# Shaping a nanobody against a type 1 fimbrial protein

Our target was a type 1 fimbrial protein: MAKLSIIALATLGLMMANSKIVAADTVNLNITGNVVSAPCIVNGGSGNINVNLGDIQASTLAEAYSASTVVPFDIRLSNCPNGISRVEATFTGTSDPVAGTSFYKSTGTASNVAVALLTASTGTLKGNGTTSIMHVQTDRTASLPMHAKAYSRMGGASAGTIRSVVTLGFTYQ

We started from this nanobody: QLQLVESGGGLVQAGGSMRLSCAASRNFLYIFVGWHRQAPGKQRELVAKIDDGGISYADSVKGRFTISRDNTKNTVYLQMNSLKVEDTAVYYCAALVSPGLEFYWGQGTQVTVSS

Predicted complex (target, then binder):
């Protein structure tokens, strides 16, 4: 009679095997996503805007409060989606502690020189944390004409290179 | 166009006083505004300024000269007291304005201190 009790236990084990199949063979599939408007294309989509200040004579930056001539450049938006009419550009970079918060520090080899970015229309300085409004035209483009200058708060700029990196952030409205 | 026009210069006796005015054609935000002078045969030198660091003076004029600004009149002043013959020069108003980061000079006003 002990063999019949063993057979009953074997049938119960088969029922437990069916339960294992359900629990052991599942995975979680996480599906996420957003529906968003595509942003405008900035300066043809290169991701960088290069501005070359050119060669500046040391005599131009010899006096305190001296600045170089203007170098013009544009911030351009294209293919702006319908429904976007206003774009806020935010300027972010390292301020020059000598020249002040309206001016960007140069990491080049020239001493006593900082970089200024200005709007071409009003000549407004665009230092770290400043913004400009761009209006999207009927052709789905926007433009912000800019000026770049070297600036020497102390004067006596040394020979060398000028380098500054300014990050543009865009908020679409 | 910003135009700077100096006035108030002329002849004064040593120990006397004189006030120079610099009228601006527009009300700009200044990064720098100040007075320079150029004596005969000498280089132009900064005399007094107002900038982001406040007011400062050349050592030769400290305690005798005072720079001030009236923004309601777009005018910068240089009050010159205890004048010396060595203060004889053409005095120039100068400004670096925030819009455009452009430096402007006035045409100058003659100050002559007689002994």
């Amino acid at each position: 009679m002990a063999k019949l009790s063993i057979i009953a236990l074997a049938t119960l084990g088969l029922m437990m095997a069916n339960s294992k199949i359900v629990a052991a063979d599942t995975v979680n599939l996480n599906i996420t996503g957003n529906v968003v408007s595509a942003p405008c294309i900035v300066n043809g989509g290169s991701g960088n805007i290069n501005v070359n200040l050119g060669d500046i004579q040391a005599s131009t930056l010899a006096e305190a409060y001296s600045a170089s001539t203007v170098v013009p450049f544009d911030i351009r938006l294209s293919n702006c989606p319908n429904g976007i009419s206003r774009v806020e550009a935010t300027f972010t970079g390292t301020s020059d502690p000598v020249a002040g918060t309206s001016f960007y520090k140069s990491t080049g080899t020239a001493s006593n020189v900082a970089v200024a970015l200005l709007t071409a229309s009003t000549g407004t300085l665009k230092g770290n944390g400043t913004t400009s409004i761009m209006h999207v035209q009927t052709d789905r483009t926007a433009s912000l004409p800019m000026h770049a200058k070297a600036y020497s708060r102390m004067g006596g700029a040394s020979a060398g290179t000028i380098r500054s990196v300014v990050t543009l952030g865009f908020t679409y409205q | 166009q910003l135009q700077l026009v100096e006035s108030g210069g002329g002849l004064v006796q040593a120990g006397g006083s004189m006030r120079l005015s610099c009228a601006a054609s527009r009300n700009f935000l200044y990064i720098f505004v100040g007075w320079h002078r150029q004596a005969p045969g000498k280089q132009r030198e900064l005399v007094a300024k107002i900038d982001d660091g406040g007011i400062s003076y050349a050592d030769s004029v400290k305690g005798r000269f005072t720079i001030s600004r009236d923004n309601t009149k777009n005018t910068v002043y240089l009050q010159m007291n205890s004048l010396k013959v060595e203060d004889t020069a053409v005095y120039y108003c100068a400004a670096l304005v925030s819009p455009g980061l452009e430096f402007y000079w006035g045409q100058g006003t003659q100050v002559t201190v007689s002994s």

Numbering runs sequentially along each chain and follows no antibody scheme. The site spanned strands and loops of the target, where Tyr65 met the binder's Phe32, Lys49, Asp51, Leu96 and Phe103, and Arg153 paired with the binder's Asp51 and Asp52. From CDR3, Leu101 lay against target Ala67, Phe103, Lys149 and Tyr151. Notice that each chain had its own Phe103.

Nothing was measured at the bench: all structures and outcomes were computed predictions. Each mutant was built on and compared with the baseline, the best design up to that point.

## 1. L96V + L101Y

With L96V + L101Y, predicted binding weakened sharply. In CDR3, Leu96 had rested against target Tyr65 and Tyr151, and Leu101 against the neighboring patch. The mutant could not be placed reliably. Valine may have been too short or tyrosine too bulky, but we could not separate the two.

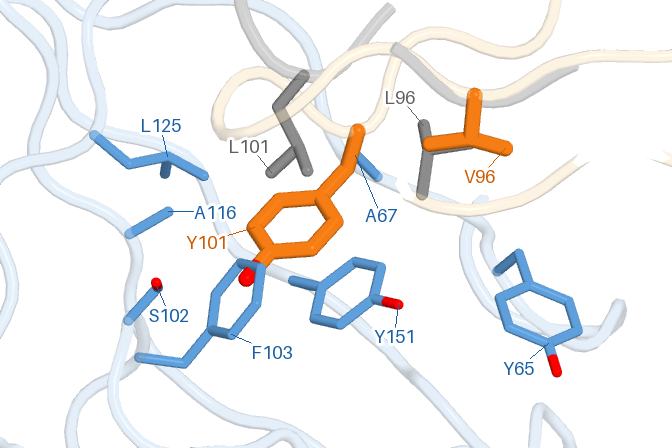
L96V + L101Y laid onto the baseline pose, with old side chains gray, new ones orange, and target residues including Tyr65, Phe103 and Tyr151 blue. Each close-up shows one of several predicted models, with close polar atoms joined by dashes; the text follows the consensus of the predictions, so the two can differ.

## 2. F32M + G53E

On this prediction, F32M + G53E made binding stronger. In CDR1, Met32 lay against target Tyr65, as phenylalanine had. In CDR2, where Gly53 had no lasting contact, Glu53 formed a salt bridge with target Arg153. That charge pairing was a plausible cause, though neither substitution was tested alone. This mutant became the baseline.

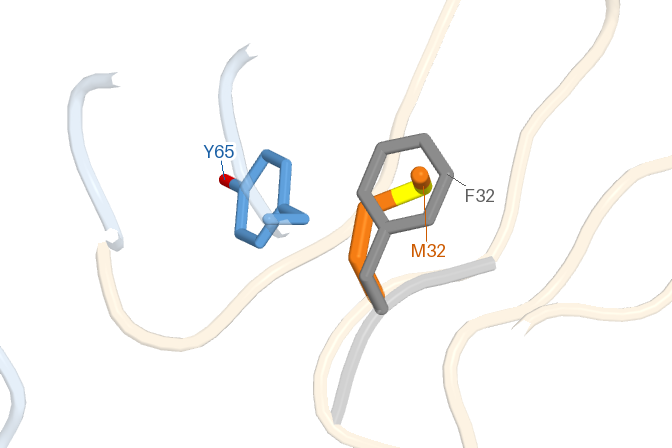
F32M beside target Tyr65.

## 3. K49E + D51T

K49E + D51T weakened modelled binding to the target. In CDR2, Glu49 kept the hydrogen bond to target Tyr65, packed against its ring, and replaced a like-charge encounter with target Arg153 by a salt bridge. But Thr51 gave up aspartate's contacts with both residues, and binder Asp52 lost its bridge to Arg153. The losses apparently outweighed the gains.

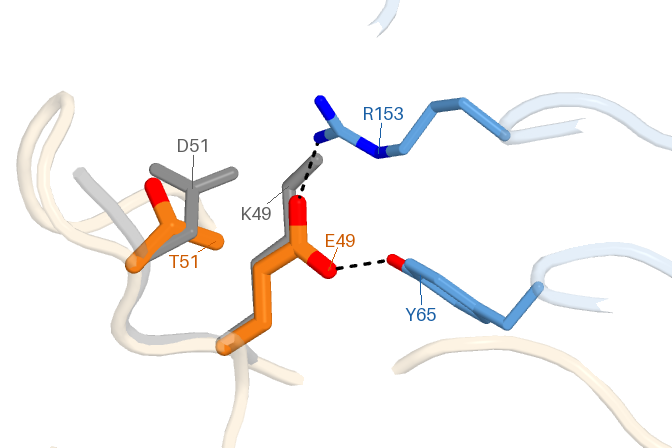
K49E + D51T near target Tyr65 and Arg153, with the old binder laid onto the new pose.

## 4. I31T + D51S

With I31T + D51S, computed binding fell steeply. Ile31 in CDR1 had leaned on target Tyr65, while Asp51 had engaged both that tyrosine and target Arg153. No dependable complex emerged. Removing a well-paired charge, shrinking a hydrophobic side chain, or both could have been responsible.

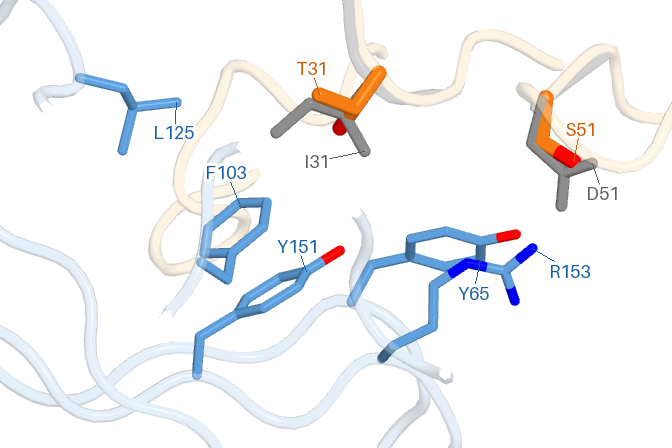
I31T + D51S laid onto the baseline pose, near target Tyr65, Phe103, Tyr151 and Arg153.

## 5. M32W + G100L

On this prediction, M32W + G100L made binding far weaker. Binder Met32 had packed against target Tyr65, and the backbone of Gly100 in CDR3 had hydrogen-bonded to target Gly123 and Lys149. Both substitutions added bulk, but without a trustworthy pose we could not tell which fitted poorly.

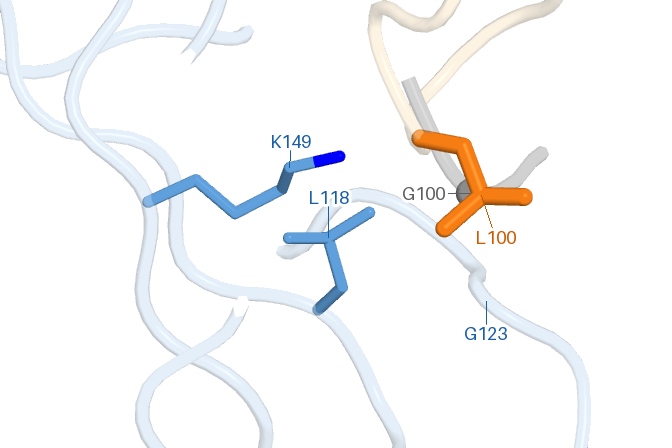
G100L laid onto the baseline pose, near target Leu118, Gly123 and Lys149.

## 6. I31Y

I31Y was predicted to weaken binding to the target. This CDR1 side chain traded its contact with target Tyr65 for one with Leu125, and binder Trp105 gained a contact with target Glu63. The new contacts seemingly did not compensate, suggesting that a large, polar-tipped ring suited this spot less well than isoleucine.

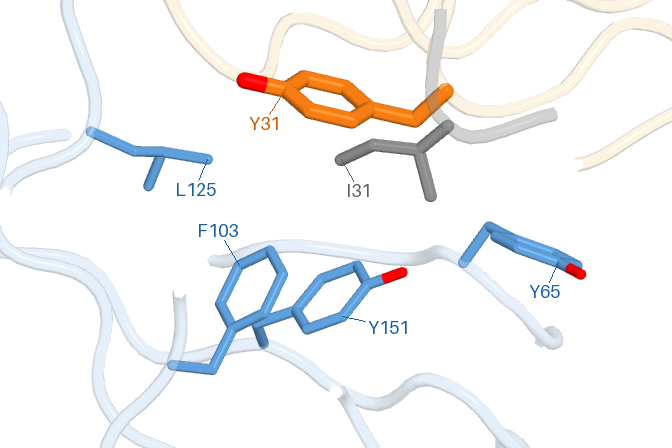
I31Y among target Tyr65, Phe103, Leu125 and Tyr151.

## 7. M32F + G100M

With M32F + G100M, expected binding weakened greatly. Binder Met32 had touched target Tyr65 and Gly100 had bonded to target Gly123 and Lys149; now the nanobody found no convincing placement. Phe32 had been accommodated in the starting design, which cast suspicion on Met100 without isolating it.

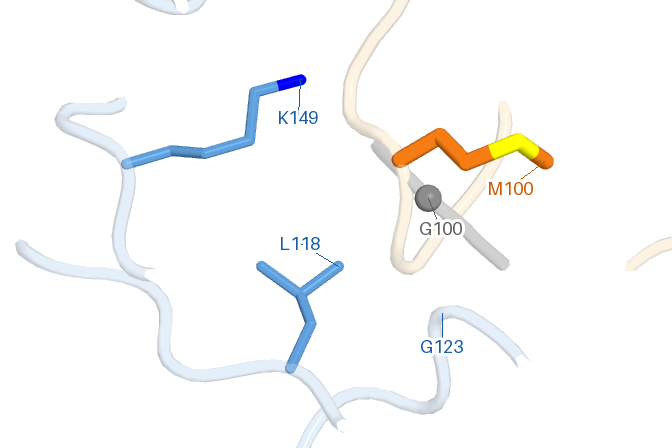
G100M laid onto the baseline pose, near target Leu118, Gly123 and Lys149.

## 8. P99S

On this prediction, P99S made binding stronger. Pro99 in CDR3 had only grazed target Thr122 and Gly123, whereas Ser99 hydrogen-bonded to the backbone of Thr122. Serine can donate hydrogen bonds and constrains a loop less than proline, and either property may have helped. Ser99 joined Met32 and Glu53 in the baseline.

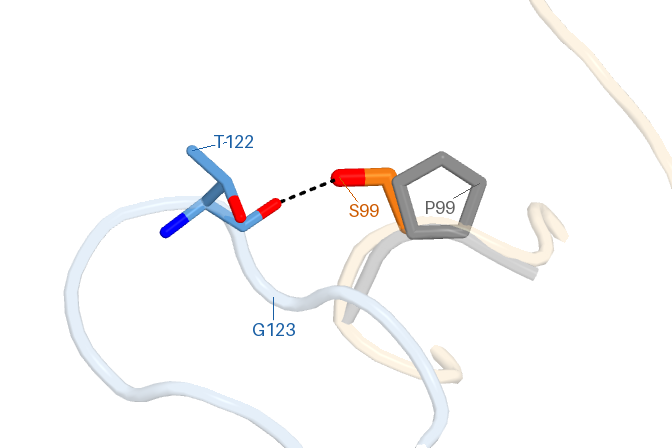
P99S beside target Thr122 and Gly123.

## 9. L96S

L96S greatly weakened predicted binding to the target. Leu96 in CDR3 had packed against target Tyr65 and Tyr151. Serine held no steady contact, and the nanobody took up a different pose. Those aromatic rings probably needed a hydrophobic partner with more reach.

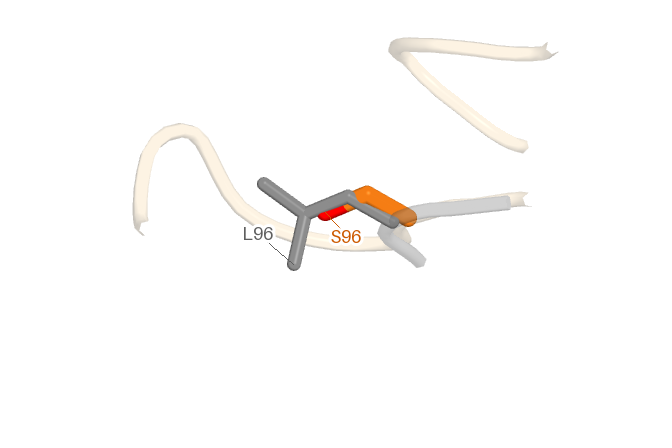
L96S with the old binder laid onto the new pose and no target residue near enough to draw.

## 10. I31M

With I31M, modelled binding dropped sharply. In this baseline, binder Ile31 rested on target Phe103; the mutant had no reliable pose. Methionine is also hydrophobic, so the compact, branched shape of isoleucine may have mattered, although the contacts did not explain so large a loss.

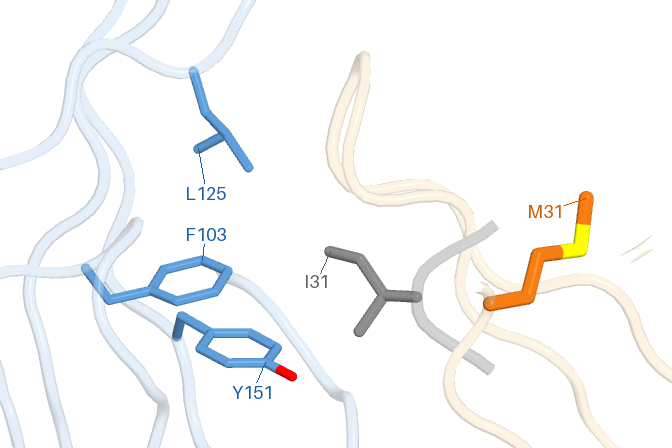
I31M near target Phe103, Leu125 and Tyr151.

## 11. S99L + L101Y

On this prediction, S99L + L101Y made binding much weaker. In CDR3, Ser99 had bonded to target Thr122, and Leu101 had nestled against target Ala67, Phe103, Lys149 and Tyr151. The new arrangement was too uncertain to read. Tyr101 had now appeared in two large losses, hinting at a poor fit, but each time with another substitution.

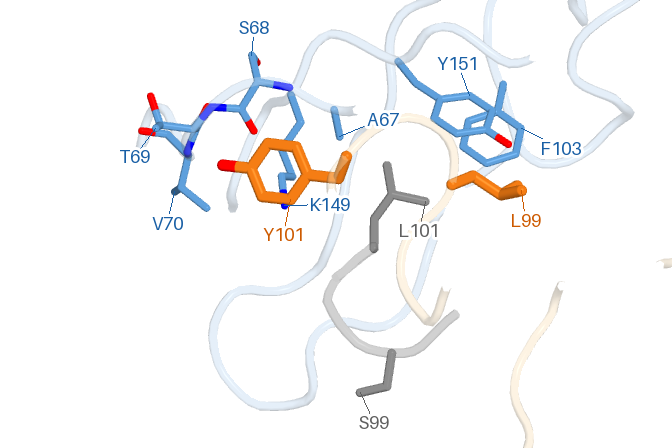
S99L + L101Y laid onto the baseline pose, near target Ala67, Phe103, Lys149 and Tyr151.

## 12. L101V

L101V severely weakened computed binding to the target. Binder Leu101 had covered the patch around target Phe103 and Tyr151, and this modest change alone left no credible pose. Valine is shorter and branches nearer the backbone, so the patch seemed to require leucine's shape as well as its hydrophobicity.

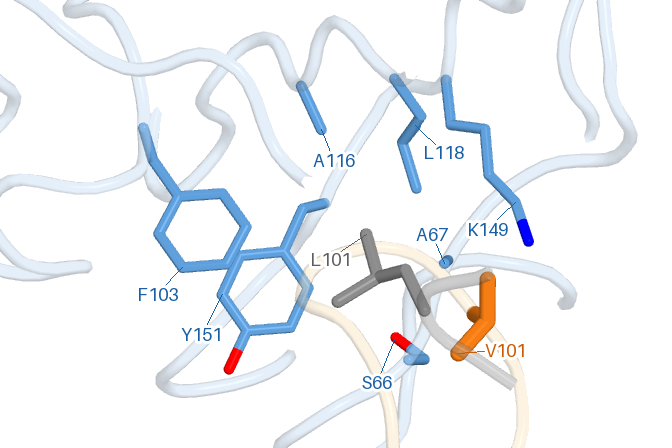
L101V laid onto the baseline pose, among target Ala67, Phe103, Ala116, Leu118, Lys149 and Tyr151.

## 13. K49M + S99E

With K49M + S99E, predicted binding held about steady. Binder Met49 still packed against target Tyr65, losing lysine's hydrogen bond but also its positive charge near target Arg153. Binder Glu99 lost serine's bond to target Thr122 and merely brushed that loop. Relief of repulsion may have offset the lost bonds. The baseline stayed as it was.

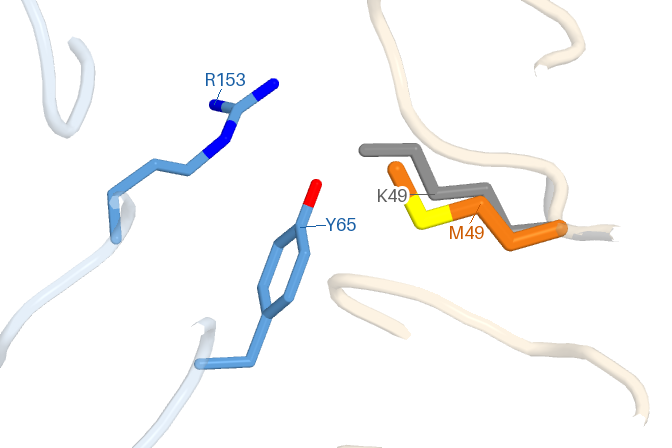
K49M beside target Tyr65 and Arg153.

## 14. G100H + F103K

On this prediction, G100H + F103K made binding stronger. In CDR3, His100 kept glycine's backbone bonds to target Gly123 and Lys149 and added packing against Thr122 and Gly123. Binder Lys103 exchanged phenylalanine's contact with target Tyr65 for a hydrogen bond to the backbone of target Ala64. Framework Arg44 also gained a salt bridge with target Glu63.

So position 100 could accept a side chain after all, perhaps because a flat, polar ring suited the target loop. We could not assign the gain to either substitution, and both entered the baseline.

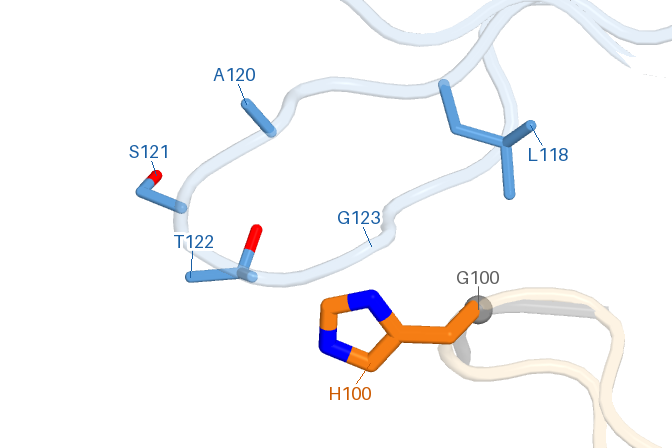
G100H near target Leu118, Ala120, Ser121, Thr122 and Gly123.

## 15. M32F + S99P

M32F + S99P was predicted to weaken binding to the target greatly. Both substitutions restored starting residues. Binder Phe32 still lay against target Tyr65, but Pro99 lost the hydrogen bond to target Thr122 and only skimmed the loop. This agreed with serine's earlier benefit, though Phe32 may have contributed to the loss.

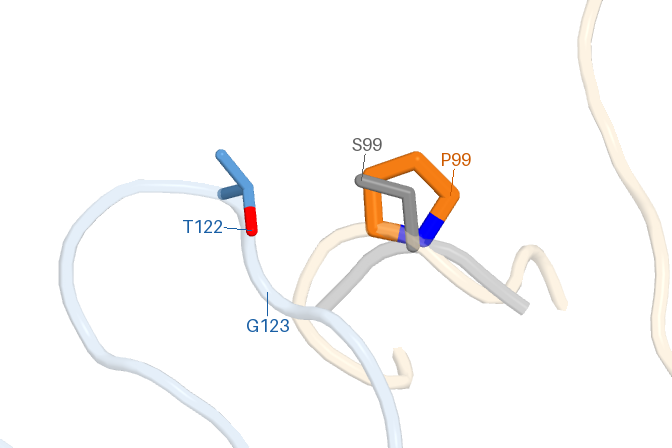
S99P beside target Thr122 and Gly123.

## 16. D51W + L101D

With D51W + L101D, expected binding weakened drastically. No reliable complex remained to inspect. Binder Trp51 removed the carboxylate that had engaged target Tyr65 and Arg153, while Asp101 put a charge where leucine had made largely hydrophobic contacts. Either change might have been enough.

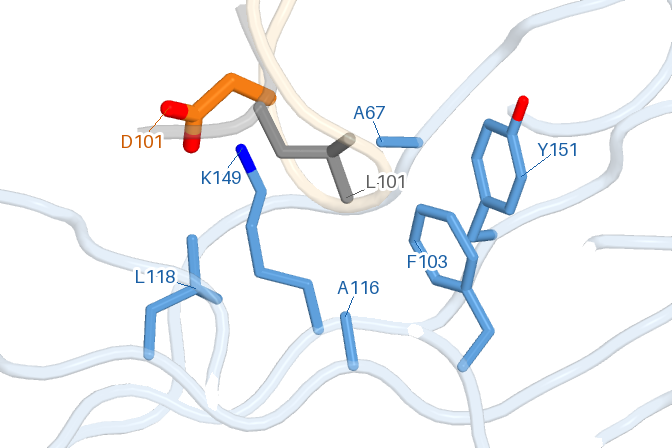
L101D laid onto the baseline pose, among target Ala67, Phe103, Lys149 and Tyr151.

## 17. I31L + S98E

On this prediction, I31L + S98E made binding little different. Binder Leu31 touched target Phe103 more lightly than isoleucine had, and Glu98 in CDR3, like serine before it, hardly reached target Gly123 and Leu125. Binder His100 gained a hydrogen bond to the backbone of Gly123 as Ser99 lost its bond to target Thr122, possibly an even trade. Neither substitution was kept.

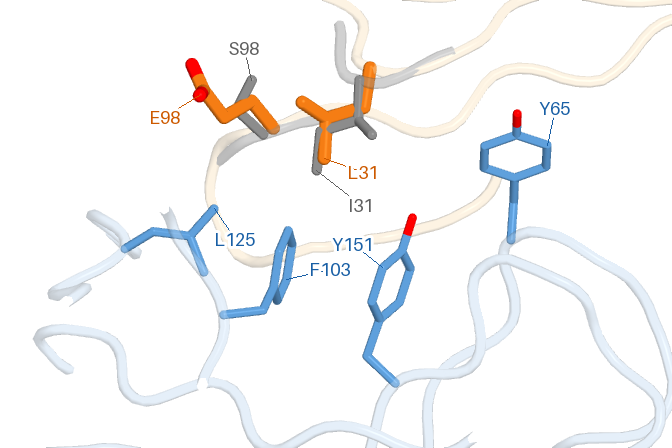
I31L + S98E near target Tyr65, Phe103, Leu125 and Tyr151.

## 18. S98E

S98E left modelled binding to the target essentially unchanged. Binder Ser98 had grazed target Leu118, Gly123 and Leu125, and glutamate grazed just Gly123 and Leu125. The position seemed peripheral, which suggested that I31L had also been roughly neutral. The baseline stood.

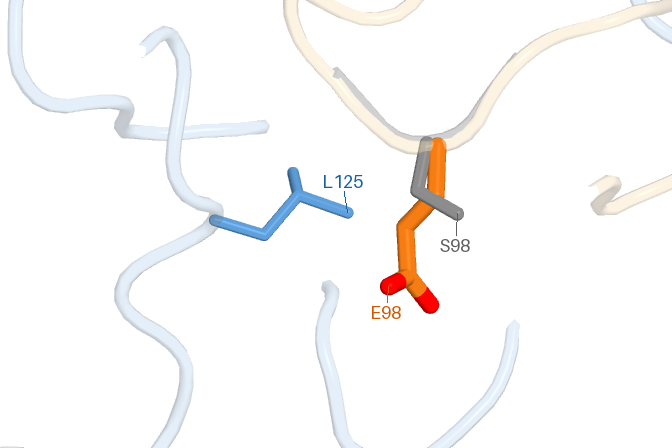
S98E beside target Leu125.

## What this target wants from a binder

The best design overall was mutant 14, carrying F32M + G53E + P99S + G100H + F103K: QLQLVESGGGLVQAGGSMRLSCAASRNFLYIMVGWHRQAPGKQRELVAKIDDEGISYADSVKGRFTISRDNTKNTVYLQMNSLKVEDTAVYYCAALVSSHLEKYWGQGTQVTVSS

Its predicted binding was far better than that of the starting nanobody, although confidence in the modelled interface was only moderate.

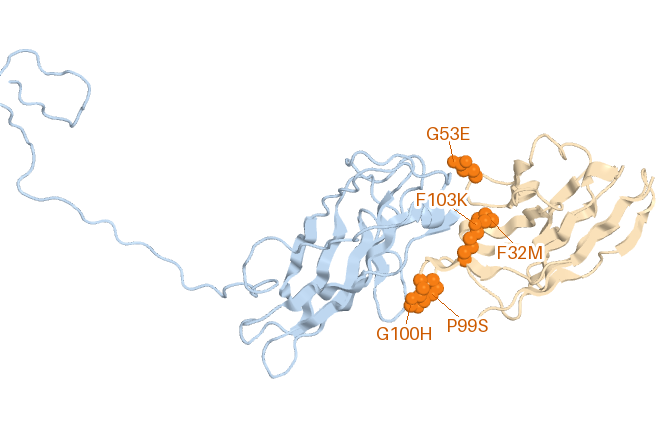
The whole final complex, with the target pale blue, the binder pale orange, and side chains that differ from the start as orange spheres.

So what should we take away? First, the predictions favored closely fitted hydrophobic side chains on the target's aromatic surface: binder Leu96 against target Tyr65 and Tyr151, and binder Leu101 against target Ala67, Phe103, Lys149 and Tyr151. At binder position 31, they favored a branched aliphatic residue, isoleucine or leucine.

Second, they favored an acidic CDR2, with Asp51, Asp52 and Glu53 around target Arg153, and Asp51 also bonding to target Tyr65. Glu53 arrived together with binder Met32, which lay against that tyrosine, and Asp51 was only ever replaced alongside another residue, so their individual contributions remained uncertain.

Third, they favored CDR3 hydrogen bonds to the target's loop backbone, from Ser99 to Thr122, His100 to Gly123, and Lys103 to Ala64. Of these substitutions, only serine's benefit was isolated.

Finally, the predictions argued against serine at binder position 96, valine at 101, tyrosine or methionine at 31, and proline at 99. Paired substitutions also cautioned against giving up Asp51, or placing leucine or methionine at 100 and tyrosine or aspartate at 101.